The target is the phosphate-specific transport system accessory protein PhoU from Pseudomonadota.

Target sequence: MDSLNLNKHISGQFNAELESIRTQVMTMGGMVEQQLSDAITAMHNQDSDLAKRVIEGDKNVNMMEVAIDEACVRIIAKRQPTASDLRLVMVISKTIAELERIGDVADKICRTALEKFSQQHQPLLVSLESLGRHTIQMLHDVLDAFARMDIDEAVRILS

Starting binder sequence: MKDLKKLSPEEAYEELYKIAMKKAEKAEKEIDGSDMDDEFKEAMKTLIRAAAHLYLPIIMYIKNN

This is the structural model for those sequences.
């Protein structure tokens, strides 16, 4: 049997599984972007119902992190990846950990906002909204650079 | 900013880390100077730190592939 043909089949299945994981990372990123945006909107508008929905929706972010982590473990165990492949999986694992932390911030903002609504305290929210929107845009751009494998875009984001 | 495409992986990591942490420090100072309640200030600082740490793995992956 030609070893090139066997390697092609294994590589093709591995690449398909990695692309599926990258798609799940992008989906999780979109969920986190929406959660953070909704948290800022809820606080700005004093919208208790939206705040409660963000808190409930954090469960979906956490479940997504678990699902992606399990997919990474499965691909390592099943495919016996090279050091290069393990580096990719580790990058994905670190990425979803940071995404989950950002989701936790959205949850925390909403829980804090609900407490403040009941105290009739109105903090100055302009700085939070501006910084939050800027961070959402940065998150969006870095994930887009990841999806496109575009180093020039990634460098521009840091500027 | 140095041309990241020409740096070794270790040099690129160090450069990106410095840039990300400097941006995070600047943003945290803006947060401290704002009128936000302390609880919101802490949440936003956590957001800034998480966002800064998000860049590194993604950009290093792109550079190495």
């Amino acid at each position: 049997m030609d070893s090139l043909n066997l390697n092609k089949h294994i590589s093709g299945q591995f690449n398909a599984e990695l692309e599926s994981i990258r798609t799940q990372v992008m989906t999780m990123g979109g969920m986190v972007e929406q959660q953070l945006s909704d948290a800022i909107t809820a606080m700005h508008n004093q919208d208790s119902d939206l705040a409660k929905r963000v808190i409930e929706g954090d469960k979906n972010v956490n479940m997504m992190e678990v699902a992606i982590d399990e997919a990474c473990v499965r691909i390592i165990a099943k495919r016996q990846p090279t050091a290069s492949d393990l580096r990719l999986v580790m990058v994905i694992s670190k990425t979803i950990a940071e995404l989950e932390r950002i989701g936790d911030v959205a949850d925390k903002i909403c829980r804090t906002a609900l407490e403040k609504f009941s105290q009739q305290h109105q903090p100055l929210l302009v700085s939070l909204e501006s910084l939050g929107r800027h961070t959402i845009q940065m998150l969006h751009d870095v994930l887009d650079a990841f999806a496109r494998m575009d180093i020039d875009e990634a460098v521009r984001i840091l500027s | 900013m140095k041309d990241l495409k020409k740096l070794s992986p270790e040099e690129a990591y160090e450069e990106l880390y410095k840039i990300a942490m400097k941006k995070a420090e600047k943003a945290e100072k803006e947060i401290d100077g704002s009128d936000m309640d302390d609880e919101f200030k802490e949440a936003m600082k956590t957001l800034i730190r998480a966002a800064a740490h998000l860049y590194l793995p993604i950009i290093m992956y792109i550079k190495n592939n």

All structures and changes in binding described here were predicted by computer, and none was measured experimentally.

## Mutant 1: I62L

In the starting binder, which served as the first working design, Ile62 of helix 2 lay against target Ala145, Met149, Asp150 and Ile151. The replacement I62L was predicted to be neutral and was not kept. Leucine retained target Met149 and Ile151, suggesting that a similarly sized hydrophobic side chain could supply the packing needed here.

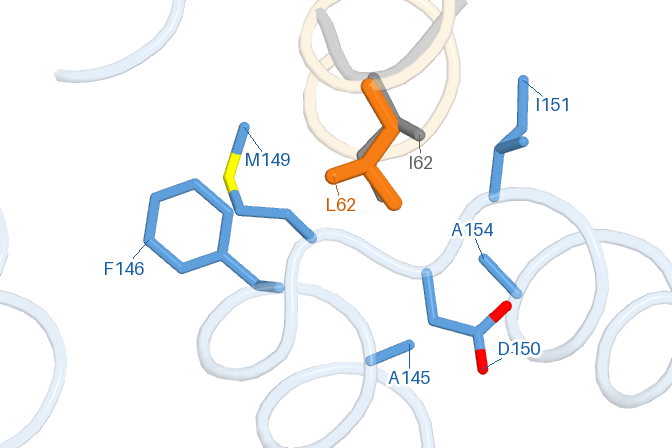
I62L, with the old side chain in gray, the new one in orange, and target residues including Met149 and Ile151 in blue. Dashes in these pictures mark polar contacts in a single prediction; some don't hold up in repeat predictions, and the text doesn't count them.

## Mutant 2: A51D

A51D put a carboxylate on helix 2 where alanine had only grazed target Ile102 and Thr135. The mutant was predicted to bind far worse and was discarded. Aspartate touched target Met138 but gained no salt bridge. Burying a charge in these largely nonpolar surroundings probably meant giving up water with little compensation.

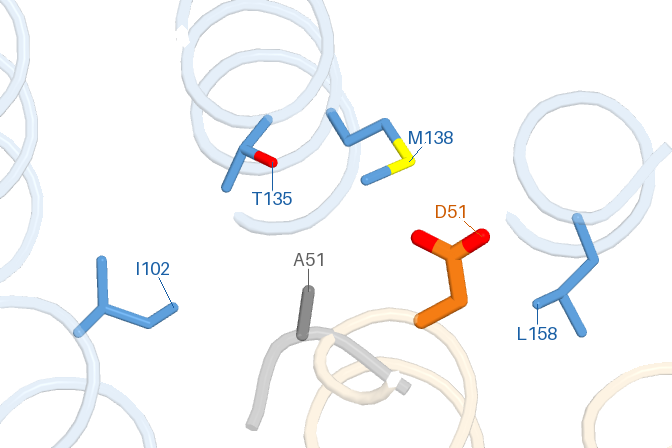
A51D beside target Ile102, Thr135 and Met138.

## Mutant 3: I19V

I19V shortened a helix 1 side chain that made marginal contact with target Leu158. This replacement was predicted to be beneficial and entered the working design. Valine rested more fully against target Leu158, while binder Leu16 eased away from it. The smaller side chain may have let helix 1 settle differently, although contacts also shifted around binder Leu54.

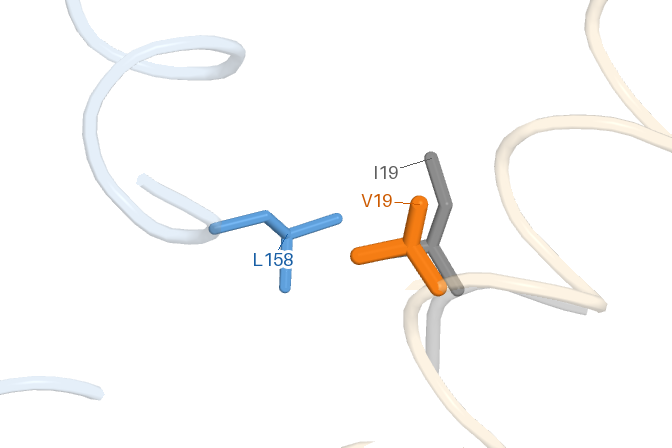
I19V next to target Leu158.

## Mutant 4: I59G

Binder Ile59, in helix 2, leaned on target Ala154 and Leu158 until I59G removed its side chain. Predicted binding was far worse, so isoleucine stayed. Glycine made no consistent contact with the target. Lost packing may have contributed, but glycine also makes the backbone more flexible and could have destabilized the main binding helix.

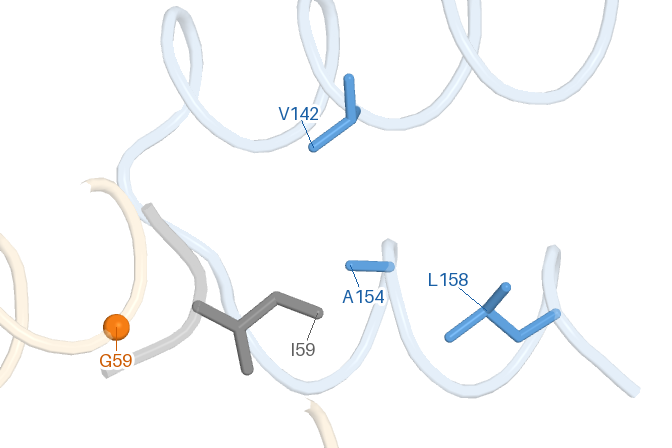
I59G with target Val142, Ala154 and Leu158.

## Mutant 5: L16S + L47R + K63R

L16S altered a helix 1 residue that brushed target Leu158. In helix 2, L47R replaced a leucine nestled among target Leu36, Ile102, Val105 and Thr135, and K63R changed a lysine touching target Ile151. The combination was predicted to be strongly deleterious and was dropped.

The mutant could not be placed reliably on the target, leaving its contacts unknown. A long, charged arginine in the hydrophobic site of binder Leu47 was the likeliest cause, but that replacement was not tested alone.

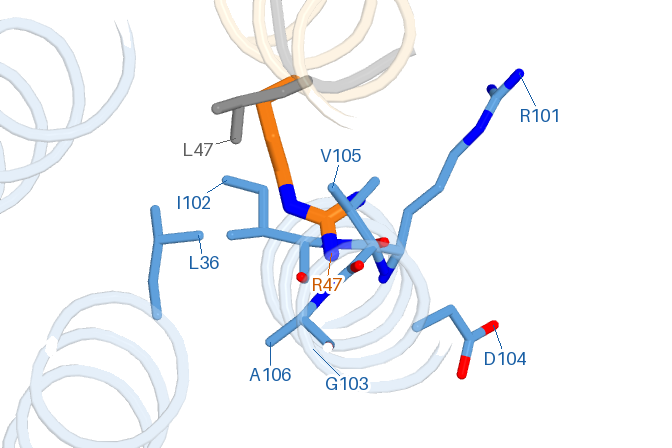
L47R, with the mutant superimposed on the earlier design's pose, near target Leu36, Ile102 and Val105.

## Mutant 6: Y61W

Y61W enlarged an aromatic residue near the end of helix 2 that contacted target Arg87, Leu88, Val91, Phe146 and Met149. The mutant was predicted to bind worse, and tyrosine was retained. Tryptophan reached target Arg22 and Ile92 but gave up Arg87 and Met149, while binder Ile59 lost target Ala154. The larger ring may have disturbed the seating of the helix.

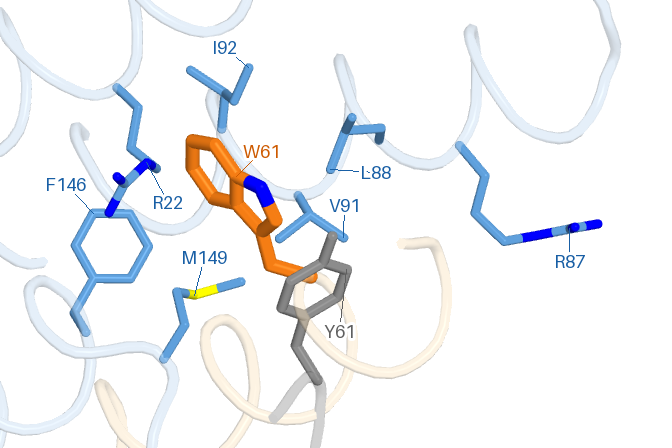
Y61W among target Arg22, Leu88, Val91, Ile92 and Phe146.

## Mutant 7: E39Q + A43I + I62Y

E39Q neutralized a helix 2 glutamate that touched target Thr112 and formed a salt bridge with Lys116. A43I enlarged an alanine that skimmed target Val105, Lys108 and Ile109, and I62Y replaced the isoleucine against target Ala145, Phe146, Met149 and Ile151. Together they were predicted to be highly deleterious, and none was kept.

Binder Gln39 lost the salt bridge, Ile43 pressed against target Lys108, Ile109 and Thr112, and binder Tyr62 held only target Met149 and Ile151. Either the lost charge pair or crowding by the larger side chains could have been responsible.

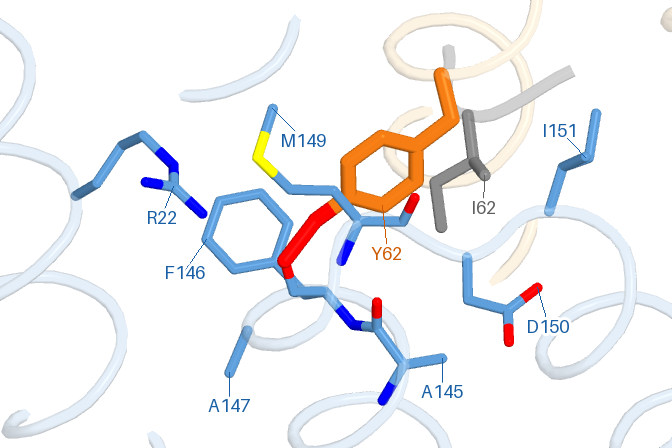
I62Y near target Ala145, Phe146, Met149 and Ile151.

## Mutant 8: L54Q + Y55W + I62L

In helix 2, L54Q put a polar amide where leucine met target Glu98, Leu99 and Leu139. Y55W enlarged the ring against target Met138, Val142 and Leu158, and I62L returned beside target Met149 and Ile151. This mutant was predicted to bind far worse and was set aside.

Binder Gln54 touched target Glu98 and Val142 but neither leucine. Binder Trp55 met target Val142, Ala145 and Ile157, while binder Leu62 had no stable partner. Since I62L alone had been neutral earlier, polarity at position 54 or bulk at 55 seemed the more likely cause.

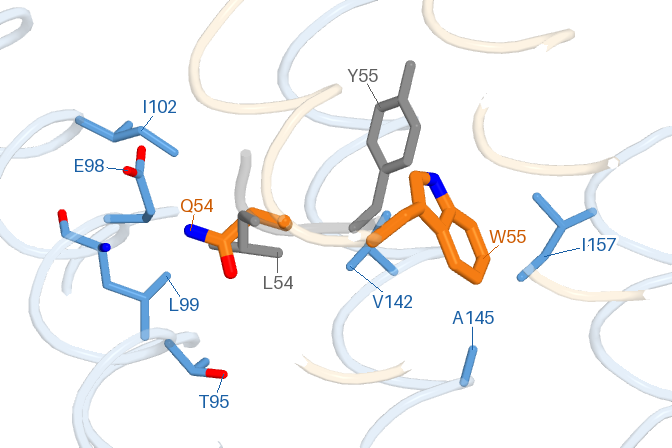
L54Q + Y55W with target Glu98, Leu99, Val142, Ala145 and Ile157.

## Mutant 9: L54W

L54W placed a large aromatic ring where leucine contacted target Glu98, Leu99 and Leu139. The replacement was predicted to be deleterious and was not adopted. Tryptophan kept those partners and added target Thr95, Ile102, Met138 and Val142, yet binder Met1, Leu4 and Lys5 all lost contacts. Accommodating the ring may have shifted the binder, so that local packing grew at the expense of the overall fit.

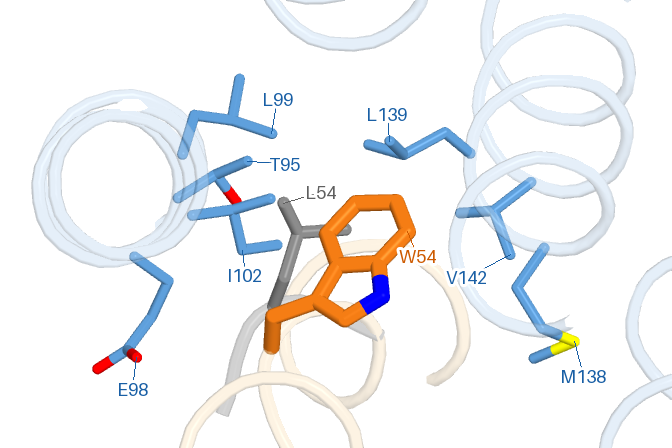
L54W amid target Thr95, Glu98, Leu99, Ile102, Met138, Leu139 and Val142.

## Mutant 10: Y61L

Y61L removed the aromatic ring lying against target Arg87, Leu88, Val91, Phe146 and Met149. Binding was predicted to be worse, leaving the working design unchanged. Leucine preserved all of these partners except Arg87. With tryptophan also disfavored, this site appeared to prefer the particular size and shape of tyrosine over hydrophobicity alone.

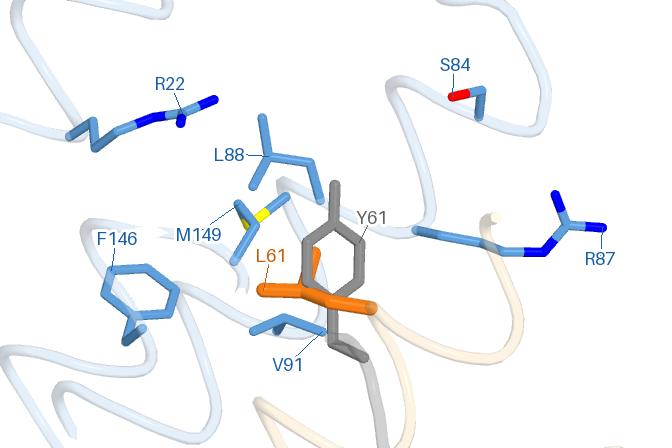
Y61L beside target Arg87, Leu88, Val91, Phe146 and Met149.

## Mutant 11: Y55L + P57Y + N65S

Y55L replaced the tyrosine against target Met138, Val142 and Leu158, and P57Y replaced a helix 2 proline touching target Lys94. N65S shortened the binder's last residue, which had formed a hydrogen bond with target Ser84. The mutant was predicted to bind better and became the working design.

Binder Leu55 kept the old partners and added target Ala154 and Ile157. Binder Tyr57 spanned target Lys94 and Glu98, whereas binder Ser65 lost the hydrogen bond and only skirted target Leu88 and Met149. Leucine may have fitted the hydrophobic patch more closely, and removing proline may have regularized the helix, but the contributions could not be separated.

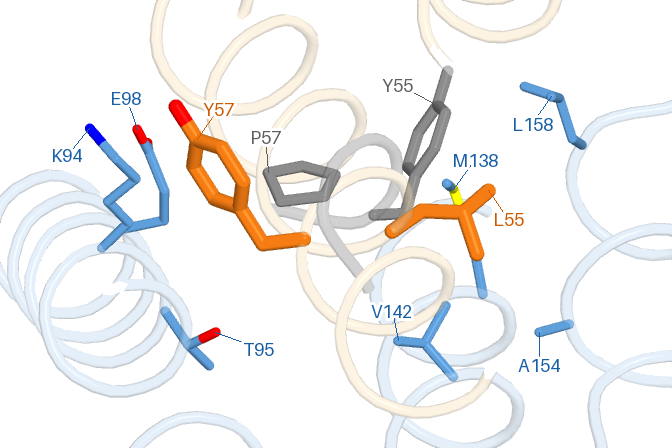
Y55L + P57Y with target Lys94, Glu98, Met138, Val142, Ala154 and Leu158.

## Mutant 12: D35N + M44I + I59A

D35N neutralized a loop residue in light contact with target Leu124. In helix 2, M44I replaced a methionine lying across target Leu128 and Leu131, and I59A trimmed the isoleucine against target Ile151, Ala154 and Val155. The net effect was predicted to be neutral, and the set was not carried forward.

Binder Asn35 settled against target Leu124, binder Ile44 lost target Leu131, and binder Ala59 scarcely reached the target. Tolerance of helix-favoring alanine suggested that glycine's earlier penalty arose partly from backbone flexibility, although the accompanying replacements could have masked a loss.

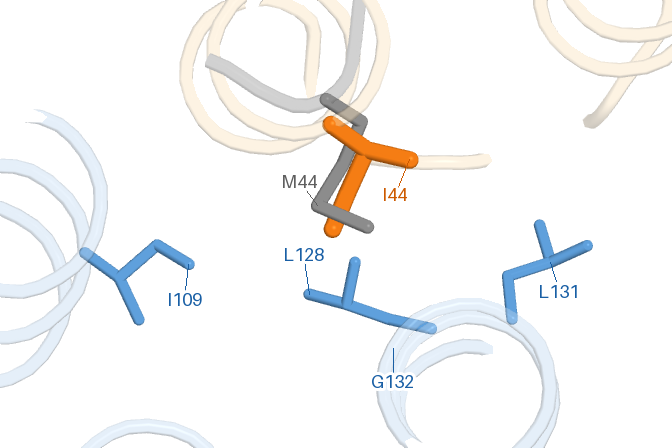
M44I near target Leu128 and Leu131.

## Mutant 13: T46E

T46E introduced a negative charge on helix 2 where threonine touched target Val105. It was predicted to be neutral, so threonine remained. Glutamate exchanged that contact for a salt bridge with target Lys108. The new attraction may only have repaid the lost packing and the cost of partly dehydrating the charges.

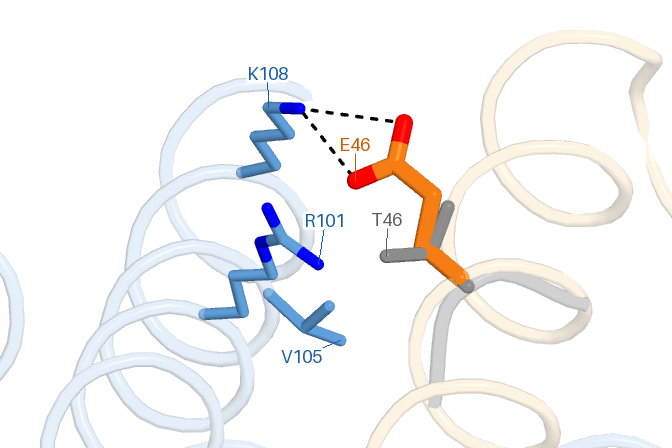
T46E with target Arg101, Val105 and Lys108.

## Mutant 14: H53M

H53M substituted a flexible, nonpolar side chain for the helix 2 histidine resting on target Glu98. The replacement was predicted to be beneficial and joined the working design. Methionine touched the same target residue, so the contacts did not explain the gain. Its greater preference for helices was one possible reason.

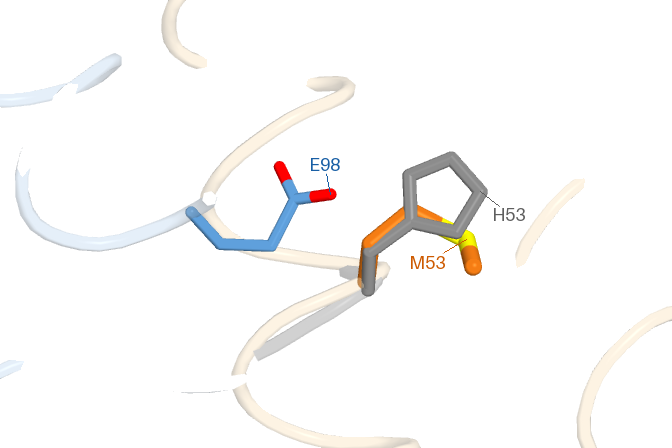
H53M beside target Glu98.

## Mutant 15: A51L + A52Y + I59M

In helix 2, A51L enlarged an alanine just within reach of target Ile102, Thr135 and Met138, and A52Y enlarged one with no persistent target contact. I59M replaced the isoleucine against target Ala154, Val155 and Leu158. Predicted binding was essentially unchanged, and the working design stood.

Binder Leu51 engaged target Ile102, Thr135, Met138 and Leu139, binder Tyr52 reached target Met138 and Leu158, and binder Met59 added target Ile151. These gains may have been offset as binder Ile48 and Ile58 lost target Leu131 and Val142, respectively.

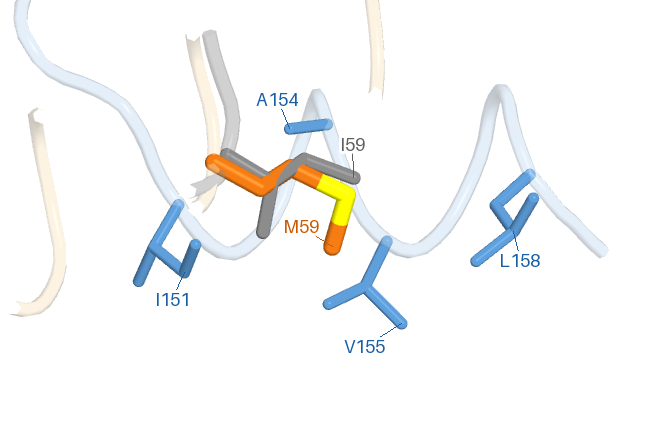
I59M among target Ile151, Ala154, Val155 and Leu158.

## Mutant 16: A51L

A51L was next made alone, at the alanine bordering target Ile102, Thr135 and Met138. It was predicted to be neutral and was left out. Leucine fitted against target Thr135, Met138 and Leu139, while binder Ile48 again lost target Leu131. The site evidently had room for a larger side chain, pointing to charge as the likely problem with aspartate.

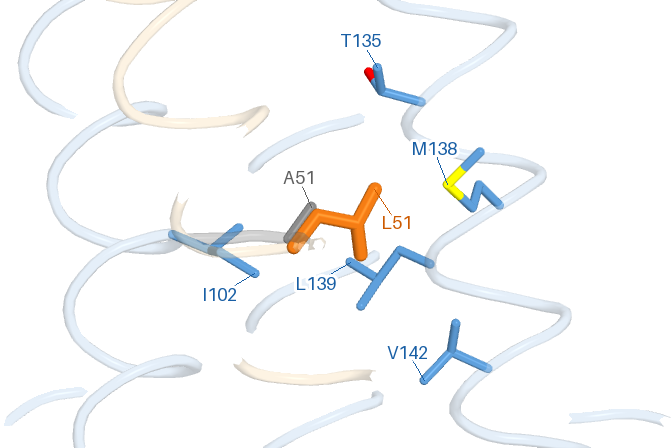
A51L near target Thr135, Met138 and Leu139.

## Mutant 17: M36L

M36L changed a methionine in the loop between the binder's helices, where it touched target Leu128. The mutant was predicted to bind about as well as the working design and was not kept. Leucine held that contact and added target Ser127, suggesting that either hydrophobic side chain could cover this patch.

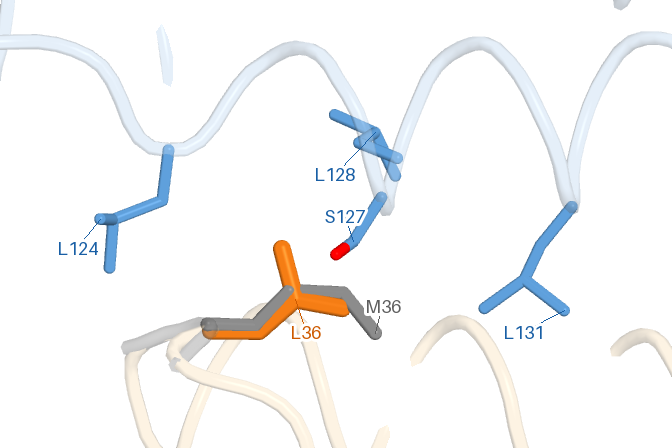
M36L beside target Ser127 and Leu128.

## The final design and its interface

The best design was mutant 14, which carried I19V + H53M + Y55L + P57Y + N65S. It was predicted to bind far better than the starting binder, and its interface was modelled with confidence.

Final binder sequence: MKDLKKLSPEEAYEELYKVAMKKAEKAEKEIDGSDMDDEFKEAMKTLIRAAAMLLLYIIMYIKNS

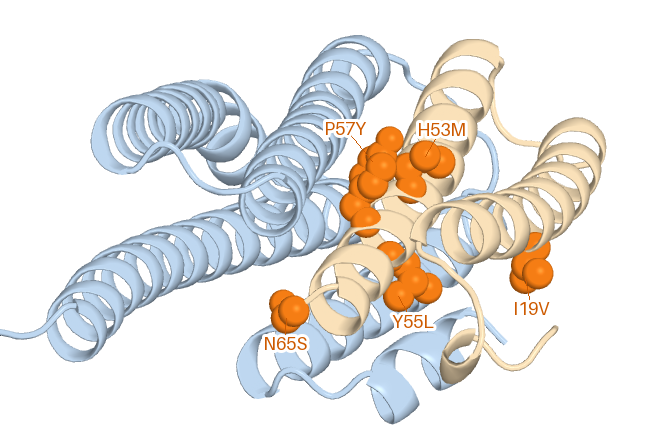
The final complex, with the target in pale blue, the binder in pale orange, and side chains that differ from the start as orange spheres.

The predictions favored a long hydrophobic face on helix 2. At one end, binder Phe40 and Met44 covered the region around target Leu128, and binder Leu47 sat against target Leu36, Ile102 and Val105. Farther along, binder Leu54 met target Thr95 and Leu99, while binder Leu55, Ile58, Ile59 and Ile62 covered the patch from target Val142 to Leu158. Helix 1 added Val19 and Lys23 at target Leu158, and binder Asp37 paired with target Lys116. Binder Lys23, Asp37, Phe40 and Ile58 were never varied, so their roles rested on the structures alone.

In the binder, the predictions preferred valine to isoleucine at position 19, methionine to histidine at 53, leucine to tryptophan at 54, and tyrosine to either tryptophan or leucine at 61. Leu55, Tyr57 and Ser65 were favored as a group. Positions 36, 51 and 62 accepted leucine without benefit.

The predictions argued against aspartate at binder position 51 and glycine at 59 and, less certainly, against arginine at 47 and glutamine at 54. Extra bulk or a new salt bridge did not guarantee a gain. Overall, they favored a regular helix with nonpolar side chains sized to their sites, and with charges kept out of the hydrophobic center of the interface.